A nanobody against a Porphyromonas DUF4810 protein

A lone tyrosine sits among the charged and oily side chains of a mostly helical site on the target, a DUF4810 domain-containing protein from Porphyromonas. The binder is a 126-residue nanobody. All structures and outcomes here are predictions from a model, and none has been checked at the bench.

Target: MRHLYPVRGVLCALGALLLSSCATTPSLYGWGNYEATSYAVAKTPSEQNLQRLIQVYEELITHPKGTRQLPPPGICAEYGYLLIKQGKPEEGRKLLEREIALYPESSIFIQTLLKRLF

Starting nanobody: QVQLVESGGGLVQAGGSLRLSCAASGRTKRPPIMGWFRQAPGKEREIVGAIDEILGEIYYADSVRGRVTISRDYAQNTVYLQMNSLKPEDTAVYYCAARVGFPGSSNYDPSDFDYWGQGTQVTVSS

Predicted complex (target, then binder):
């Protein structure tokens, strides 16, 4: 009975080593609380959850993380679209245009969206 | 809450240059929207320029465009106003201001700024 515990200890140590190796891989972008917060809005679209998502957008834009230190792809576009729906079309358009400036591969999609919104 | 302290003002000859600094401290050390304003004697406070890091914009008033540059040092939590080709009409008290709430408006009206420094005097002679 007592001699089986060392085997379990070894398996936990190997698992911890594997997790440490994965944790050292650099990410191009830091997403902060985006995944959980965007899911919460999708599941329960309340004013409180929306304000939390807005705070996440602004943090990702003004304090970008990751090796690129840029807002992640799509964040400026998502927040820009939200601002348009919130009655701030000039600010929203500027954020959509910022998405194109940061990620030129999005240009056709964003220009098409701008034509439909304006 | 944020505290703003301007420095770098002084007396300078027309055609000269000055760099003003605005150090930010307190709970919010990196307000995303920072502006430089000025107030000449007997006149209203007016925008000189602003940086908006959410929109990714830098704005300059027409009266100074081409002669000023706004920049940021994130490590020191400091915003700079580089002023070149100074004219006697640039004589004023220069204020640093911050807006911490967004979305706001893009008009850079003084009433939209939440925190203000105490100002630094710039005097441009002859």
């Amino acid at each position: 009975m007592r001699h089986l515990y060392p085997v379990r200890g070894v398996l936990c140590a190997l698992g911890a080593l594997l997790l440490s190796s994965c944790a050292t891989t650099p990410s191009l972008y830091g997403w902060g609380n985006y995944e959980a917060t965007s899911y919460a809005v999708a599941k329960t679209p309340s004013e409180q959850n929306l304000q939390r998502l807005i705070q996440v957008y602004e943090e990702l834009i003004t304090h970008p993380k990751g090796t690129r230190q840029l807002p992640p792809p799509g964040i400026c576009a998502e927040y820009g679209y939200l601002l348009i729906k919130q009655g701030k079309p000039e600010e929203g358009r500027k954020l959509l245009e910022r998405e194109i400036a940061l990620y030129p591969e999005s240009s056709i999609f964003i220009q098409t969206l701008l034509k439909r919104l304006f | 809450q944020v505290q703003l302290v301007e420095s770098g003002g002084g007396l300078v000859q027309a055609g000269g240059s000055l760099r003003l600094s605005c150090a930010a401290s307190g709970r919010t050390k990196r307000p995303p929207i920072m502006g430089w304003f000025r107030q000449a004697p007997g006149k209203e406070r007016e925008i000189v320029g602003a940086i908006d890091e959410i929109l990714g914009e830098i704005y300059y008033a027409d009266s100074v465009r081409g002669r000023v540059t706004i920049s940021r040092d994130y490590a020191q939590n400091t915003v700079y106003l580089q002023m070149n080709s100074l004219k006697p009409e640039d004589t004023a008290v220069y204020y640093c201001a911050a807006r911490v709430g967004f979305p706001g408006s893009s008009n850079y009206d003084p009433s939209d700024f939440d925190y203000w420094g105490q100002g630094t005097q710039v005097t441009v002679s002859s």

Numbering runs sequentially along each chain and follows no antibody scheme. Target residues are always identified as such; all others are the nanobody's. Each mutant is built on the running best, initially the starting design, and compared with it.

1. Q: R30 in CDR1 rests on target H63, I54 in CDR2 lies against target E58 and T62 and makes a backbone hydrogen bond with target R98, and S106 in CDR3 grazes target E91 and K94. Where is R30F+I54K+S106Y predicted to land relative to the running best? A: Far below it. The model finds no reliable placement. Lysine may be unwelcome so near target R98, but the changes cannot be judged separately.

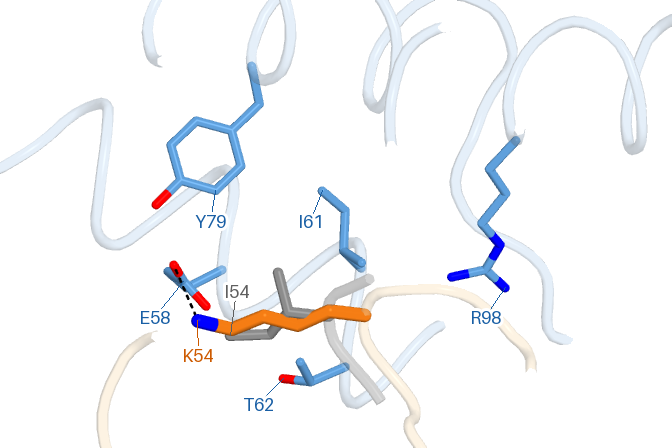
I54K near target E58, T62 and R98, with the old side chain gray, the new one orange and target residues blue. These views use one predicted model apiece and draw its polar contacts as dashes; the text follows the consensus of the predictions, so the two can differ.

2. Q: L55 in CDR2 leans on target E91 and K94, while S105 in CDR3 brushes target E91. Does L55I+S105N make a better or a worse binder in the model? A: A worse one, with an uncertain position. Isoleucine branches closer to the backbone than leucine and may fit less well, though S105N could also contribute.

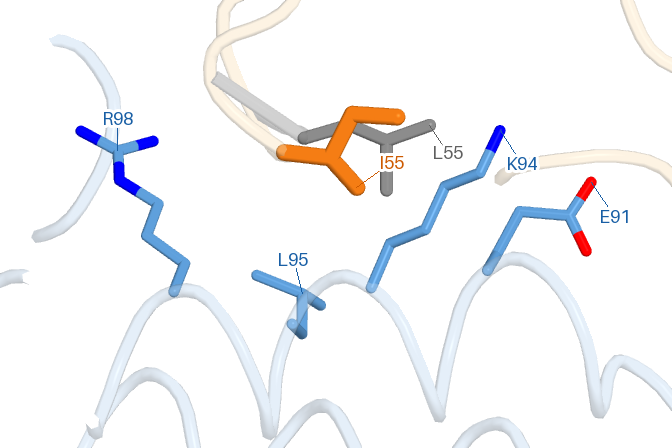
L55I with target E91, K94, L95 and R98.

3. Q: G56 in CDR2 hardly reaches target R98, and P103 in CDR3 sits against target L83 and K88. Is predicted binding worse or better with G56V+P103N? A: Far better, and this becomes the running best. V56 lies against target R98, and N103 makes backbone hydrogen bonds with target E58 and K88. In CDR1, K29 gains a salt bridge to target E59 and touches target H63, to which R30 adds a backbone hydrogen bond. Valine supplies nonpolar surface that glycine lacks, and replacing proline frees a backbone NH; either or both may explain the gain.

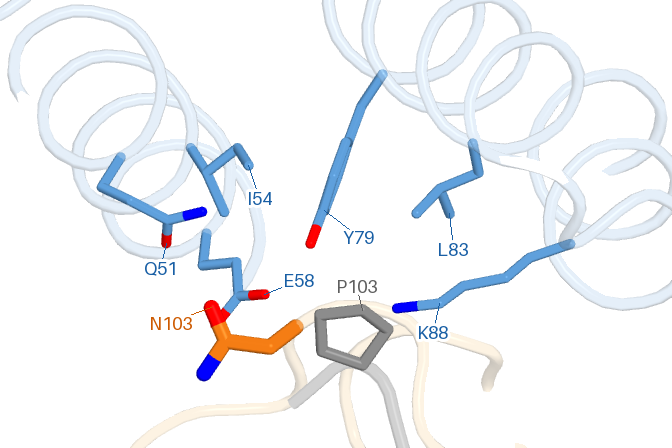
P103N with target E58, Y79, L83 and K88.

4. Q: R30 hydrogen-bonds to target T62 and H63, E53 in CDR2 has a backbone hydrogen bond with target R98, and L55 rests on target K94 and L95. True or false: R30V+E53Y+L55Y would boost predicted affinity. A: False; it falls sharply, and no dependable complex emerges. The tyrosines may crowd CDR2, and valine lacks a polar side chain to offer target T62.

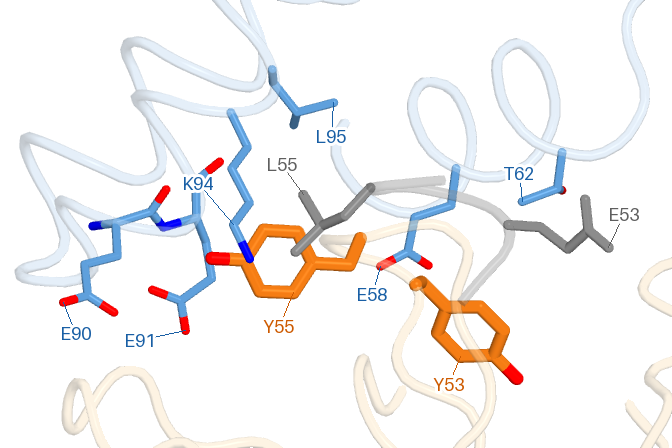
E53Y and L55Y near target E58, T62, K94 and L95.

5. Q: P32 in CDR1 skims target T62, while F102 in CDR3 presses against target Y79 and E91 and makes a backbone hydrogen bond with target E58. Going by the prediction, would I regret ordering P32A+F102A? A: Probably; binding gets worse. A102 keeps the hydrogen bond but loses the ring's contacts, a likely cost. A32 only grazes target E58 and T62, R30 shifts from target H63 toward T62, and I54 reaches target Y79.

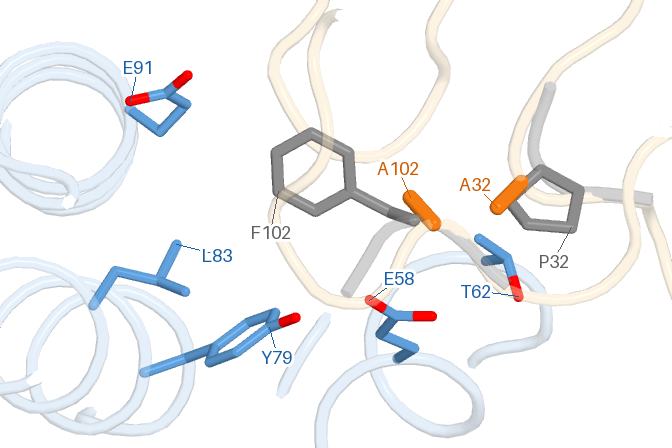
P32A and F102A with target E58, T62, Y79 and E91.

6. Q: S105 and D112, both in CDR3, have no lasting contact with the target. Where does the model place S105N+D112Q relative to the running best? A: Above it, so both changes are kept. Neither new residue engages the target consistently, leaving the gain unexplained by contacts. S105N's presence here makes L55I the likelier cause of mutant 2's decline.

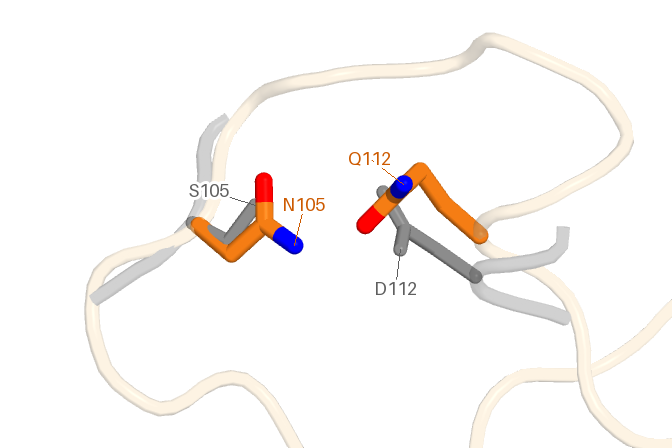
S105N and D112Q, with no target residue close enough to draw.

7. Q: E57 in CDR2 lies along target K94 and forms a salt bridge with it, while D109 in CDR3 makes no regular contact. Is E57D+D109G expected to give a better or a worse binder? A: A worse binder. D57 keeps the salt bridge but no longer lies along the lysine, while S106 gains packing with target E91. The shorter acid may cover less surface, or G109, still out of contact, may loosen its loop.

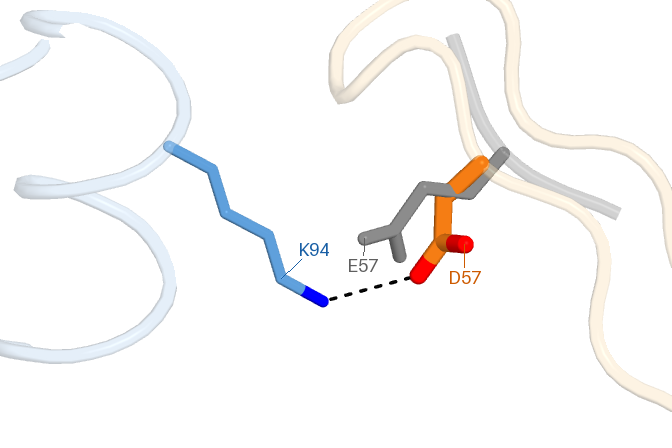
E57D beside target K94.

8. Q: F102 rests on target Y79 and E91. It and N103 make backbone hydrogen bonds with target E58, as N103 also does with target K88. Is modelled binding worse or better with F102I+N103D? A: Much worse, with no convincing docked arrangement. Isoleucine lacks the flat ring, and aspartate brings negative charge near target E58; either could unsettle CDR3.

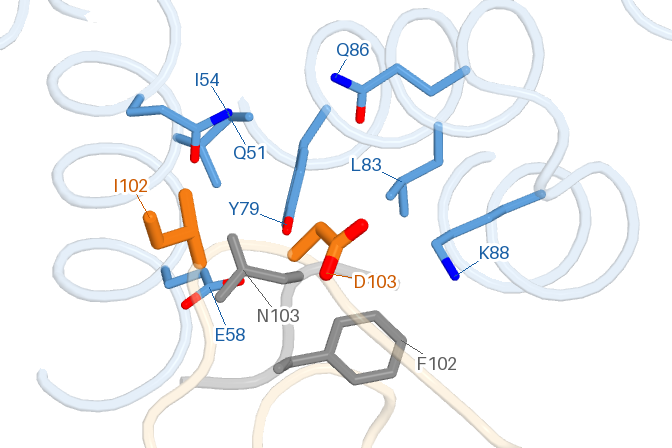
F102I and N103D near target E58, Y79, L83 and K88.

9. Q: E53 has its backbone hydrogen bond with target R98, and L55 nestles against target E91, K94 and L95. True or false: E53D+L55D would raise computed affinity. A: False; it drops steeply, and the model cannot settle on a placement. Aspartate at 55 plausibly suits neither oily target L95 nor acidic target E91, though this pair does not isolate it.

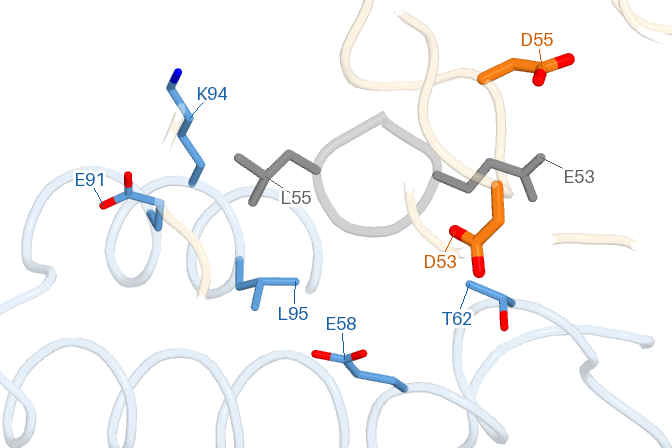
E53D and L55D, laid onto the earlier design's pose, near target E58, E91, K94 and L95.

10. Q: In CDR3, N103 makes backbone hydrogen bonds with target E58 and K88, and G104 lightly touches target Y79, L83, K88 and E91. Is N103S+G104A an order I'd regret, judging by predicted binding? A: Very probably; binding is far worse. The nanobody shifts, leaving S103 grazing target E91 and A104 against target E91 and K94. New contacts form, including Y74 with target H63, but the hydrogen bonds from N103, from R30 to target T62 and from E53 to target R98 disappear. The loop may need glycine's flexibility, asparagine's shape, or both.

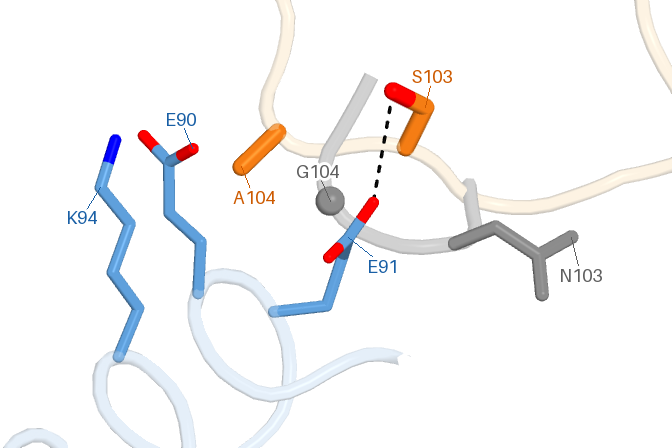
N103S and G104A near target E90, E91 and K94, with the old binder laid onto the new pose.

11. Q: E53 bonds through the backbone with target R98, E57 lies along target K94 in a salt bridge, and N103 bonds with target E58 and K88. Where is E53D+E57D+N103Y predicted to fall relative to the running best? A: Below it. The shorter acids keep their polar links, but D57 again loses its packing. Y103 lies against target Q55 and E58, keeping the E58 bond but not the K88 one. F102 slips from target Y79 to L83, I54 leaves target L95, and R30 loses its bond to target T62, suggesting a poorer overall fit.

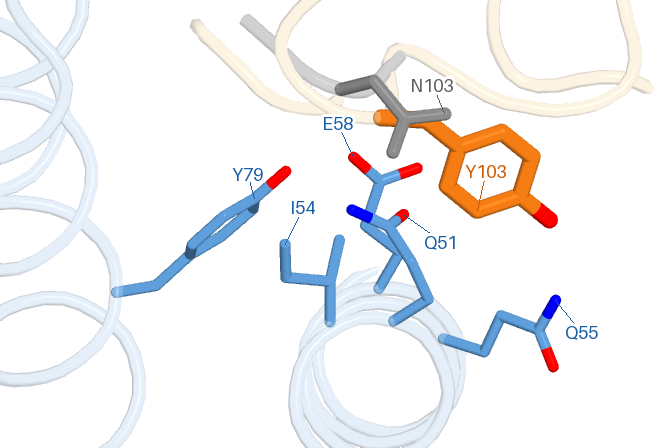
N103Y with target Q51, Q55, E58 and Y79.

12. Q: L55 touches target E91, K94 and L95, F102 rests on target Y79 and E91 and bonds with target E58, and S106 hydrogen-bonds to target E91. Would L55F+F102W+S106Y make the modelled binder better or worse? A: Far worse, with no trustworthy binding position. Every change adds bulk near target E91, so crowding is a reasonable guess.

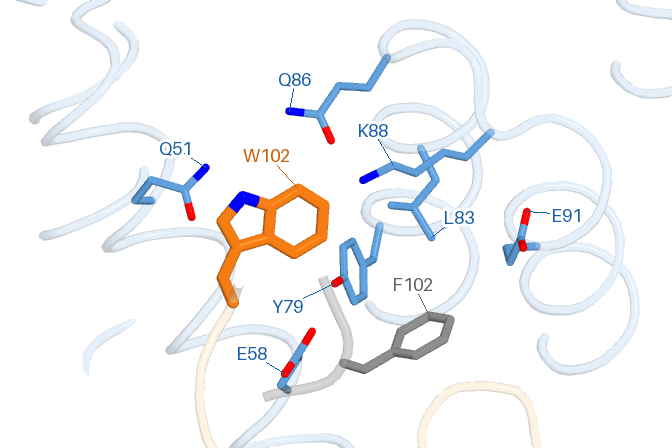
F102W, laid onto the earlier design's pose, near target E58, Y79, L83 and E91.

13. Q: K29 in CDR1 touches target E59 and H63, forming a salt bridge with the former, and E53 has its backbone bond with target R98. Is predicted binding worse or better with K29S+E53D? A: Neither; it is about the same, and the running best stays. S29 hydrogen-bonds to target E59, and D53 keeps the R98 bond. The salt bridge seems dispensable, and the apparent tolerance of D53 points to L55D as mutant 9's problem.

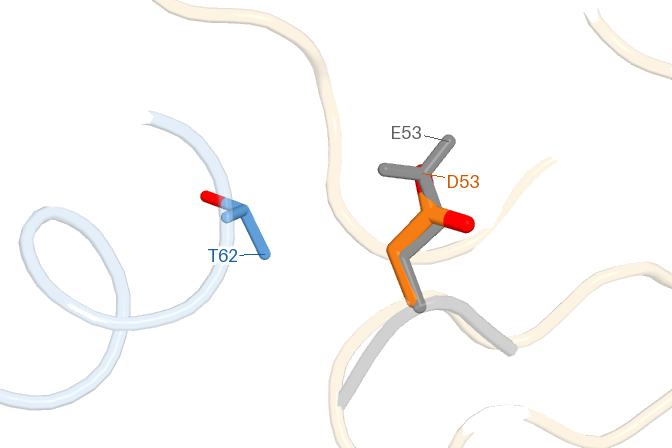
E53D beside target T62.

14. Q: R30 hydrogen-bonds to target T62 and H63 and rests on the histidine, D52 in CDR2 has no stable contact, and G101 in CDR3 just brushes target E58. True or false: R30N+D52N+G101F would boost predicted affinity. A: True; it rises, giving a new running best. N30 preserves arginine's contacts, N52 remains uninvolved, and F101 spreads across target Q51, I54, Q55 and E58. The nanobody's I54 trades target T62 for Y79, which F102 leaves. The surface covered by the new ring is the most visible explanation, though its share is not isolated.

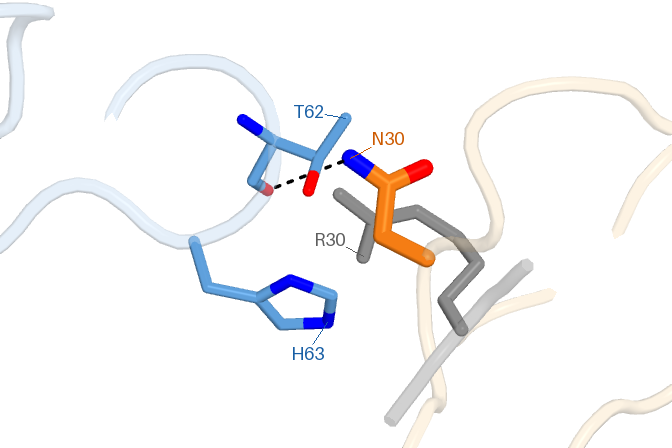
R30N with target T62 and H63.

15. Q: I54 fits against target E58, I61, Y79 and L95 and bonds with target R98, while L55 touches target E91, K94 and L95. On the model's evidence, would I regret ordering I54T+L55V? A: Very likely; binding is much worse. T54 retains only the backbone bond, V55 loses target E91, and N30 lets go of target T62 and H63. Smaller side chains, one of them polar, probably underfill this largely oily patch.

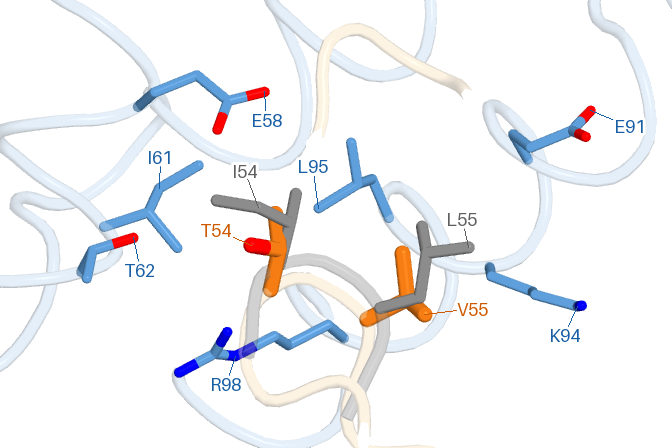
I54T and L55V with target I61, E91, K94, L95 and R98.

16. Q: T28 in CDR1 grazes target H63, and I54 sits against target E58, I61, Y79 and L95. N103 hydrogen-bonds to target Q51 and makes backbone bonds with target E58, Y79 and K88. Where does T28Y+I54V+N103H land in the predictions? A: Far below the running best. Y28 finds no steady partner, and V54 misses target Y79. H103 touches target I54 but keeps only the E58 bond. F101 loses target I54 and E58, and L55 loses target E91. Histidine may be displacing the neighbouring phenylalanine.

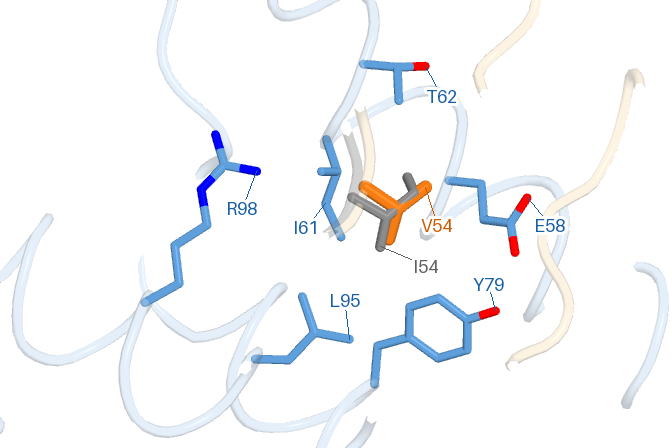
I54V with target E58, I61, Y79, L95 and R98.

17. Q: I54 again starts against target E58, I61, Y79 and L95, and N103 bonded to target Q51, E58, Y79 and K88. Is I54V+N103A predicted to be a better or a worse binder? A: A worse one. V54 keeps isoleucine's partners, but A103 loses the bonds with target Q51 and K88. N30's bond to target T62 and L55's contact with target E91 also go, while E53 gains target T62. Losing asparagine's amide may matter, as may valine's smaller volume. The milder decline suggests that T28Y or histidine at 103 adds to mutant 16's cost.

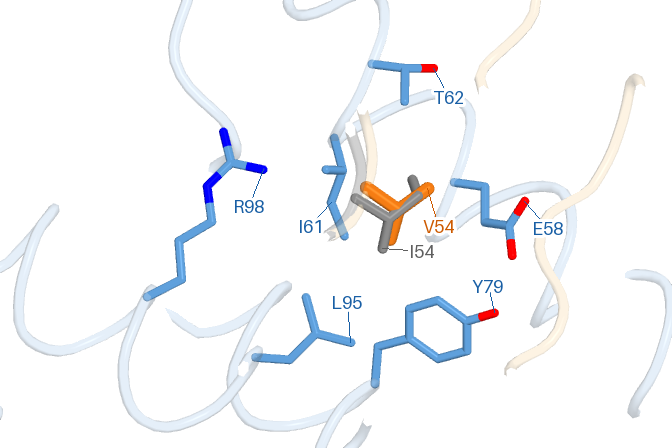
I54V among target E58, I61, T62, Y79 and L95.

The overall best is mutant 14, carrying R30N+D52N+G56V+G101F+P103N+S105N+D112Q. It is predicted to bind far better than the starting design, and the model is confident of its interface.

Final nanobody: QVQLVESGGGLVQAGGSLRLSCAASGRTKNPPIMGWFRQAPGKEREIVGAINEILVEIYYADSVRGRVTISRDYAQNTVYLQMNSLKPEDTAVYYCAARVFFNGNSNYDPSQFDYWGQGTQVTVSS

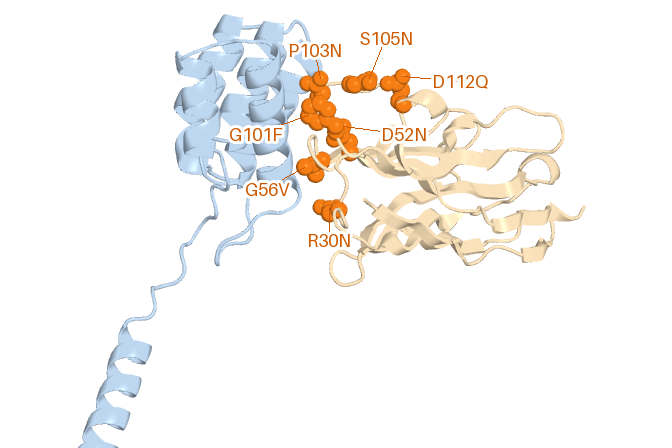
The final complex, with the target pale blue, the nanobody pale orange and the side chains that differ from the start as orange spheres.

What does this target want? In CDR2, the predictions favor isoleucine at 54 against target I61, Y79 and L95, and leucine at 55 against target E91, K94 and L95. Beside them, V56 covers target R98, positions 53 and 54 hold it through backbone hydrogen bonds, and a full-length glutamate at 57 pairs with target K94.

In CDR3, they favor phenylalanines at 101 and 102, the first across target Q51, I54, Q55 and E58 and the second against target E91. Asparagine at 103 links to target Q51, E58, Y79 and K88, followed by glycine at 104 and a small hydrogen-bonding serine at 106. In CDR1, a polar residue at 30, asparagine or arginine, holds target T62 and H63.

The predictions argue against shrinking or charging 54 and 55, putting aromatic rings at 55 or 106, shortening E57, and replacing F102 or N103. Every mutant tests several changes together, so each single-position preference remains an inference.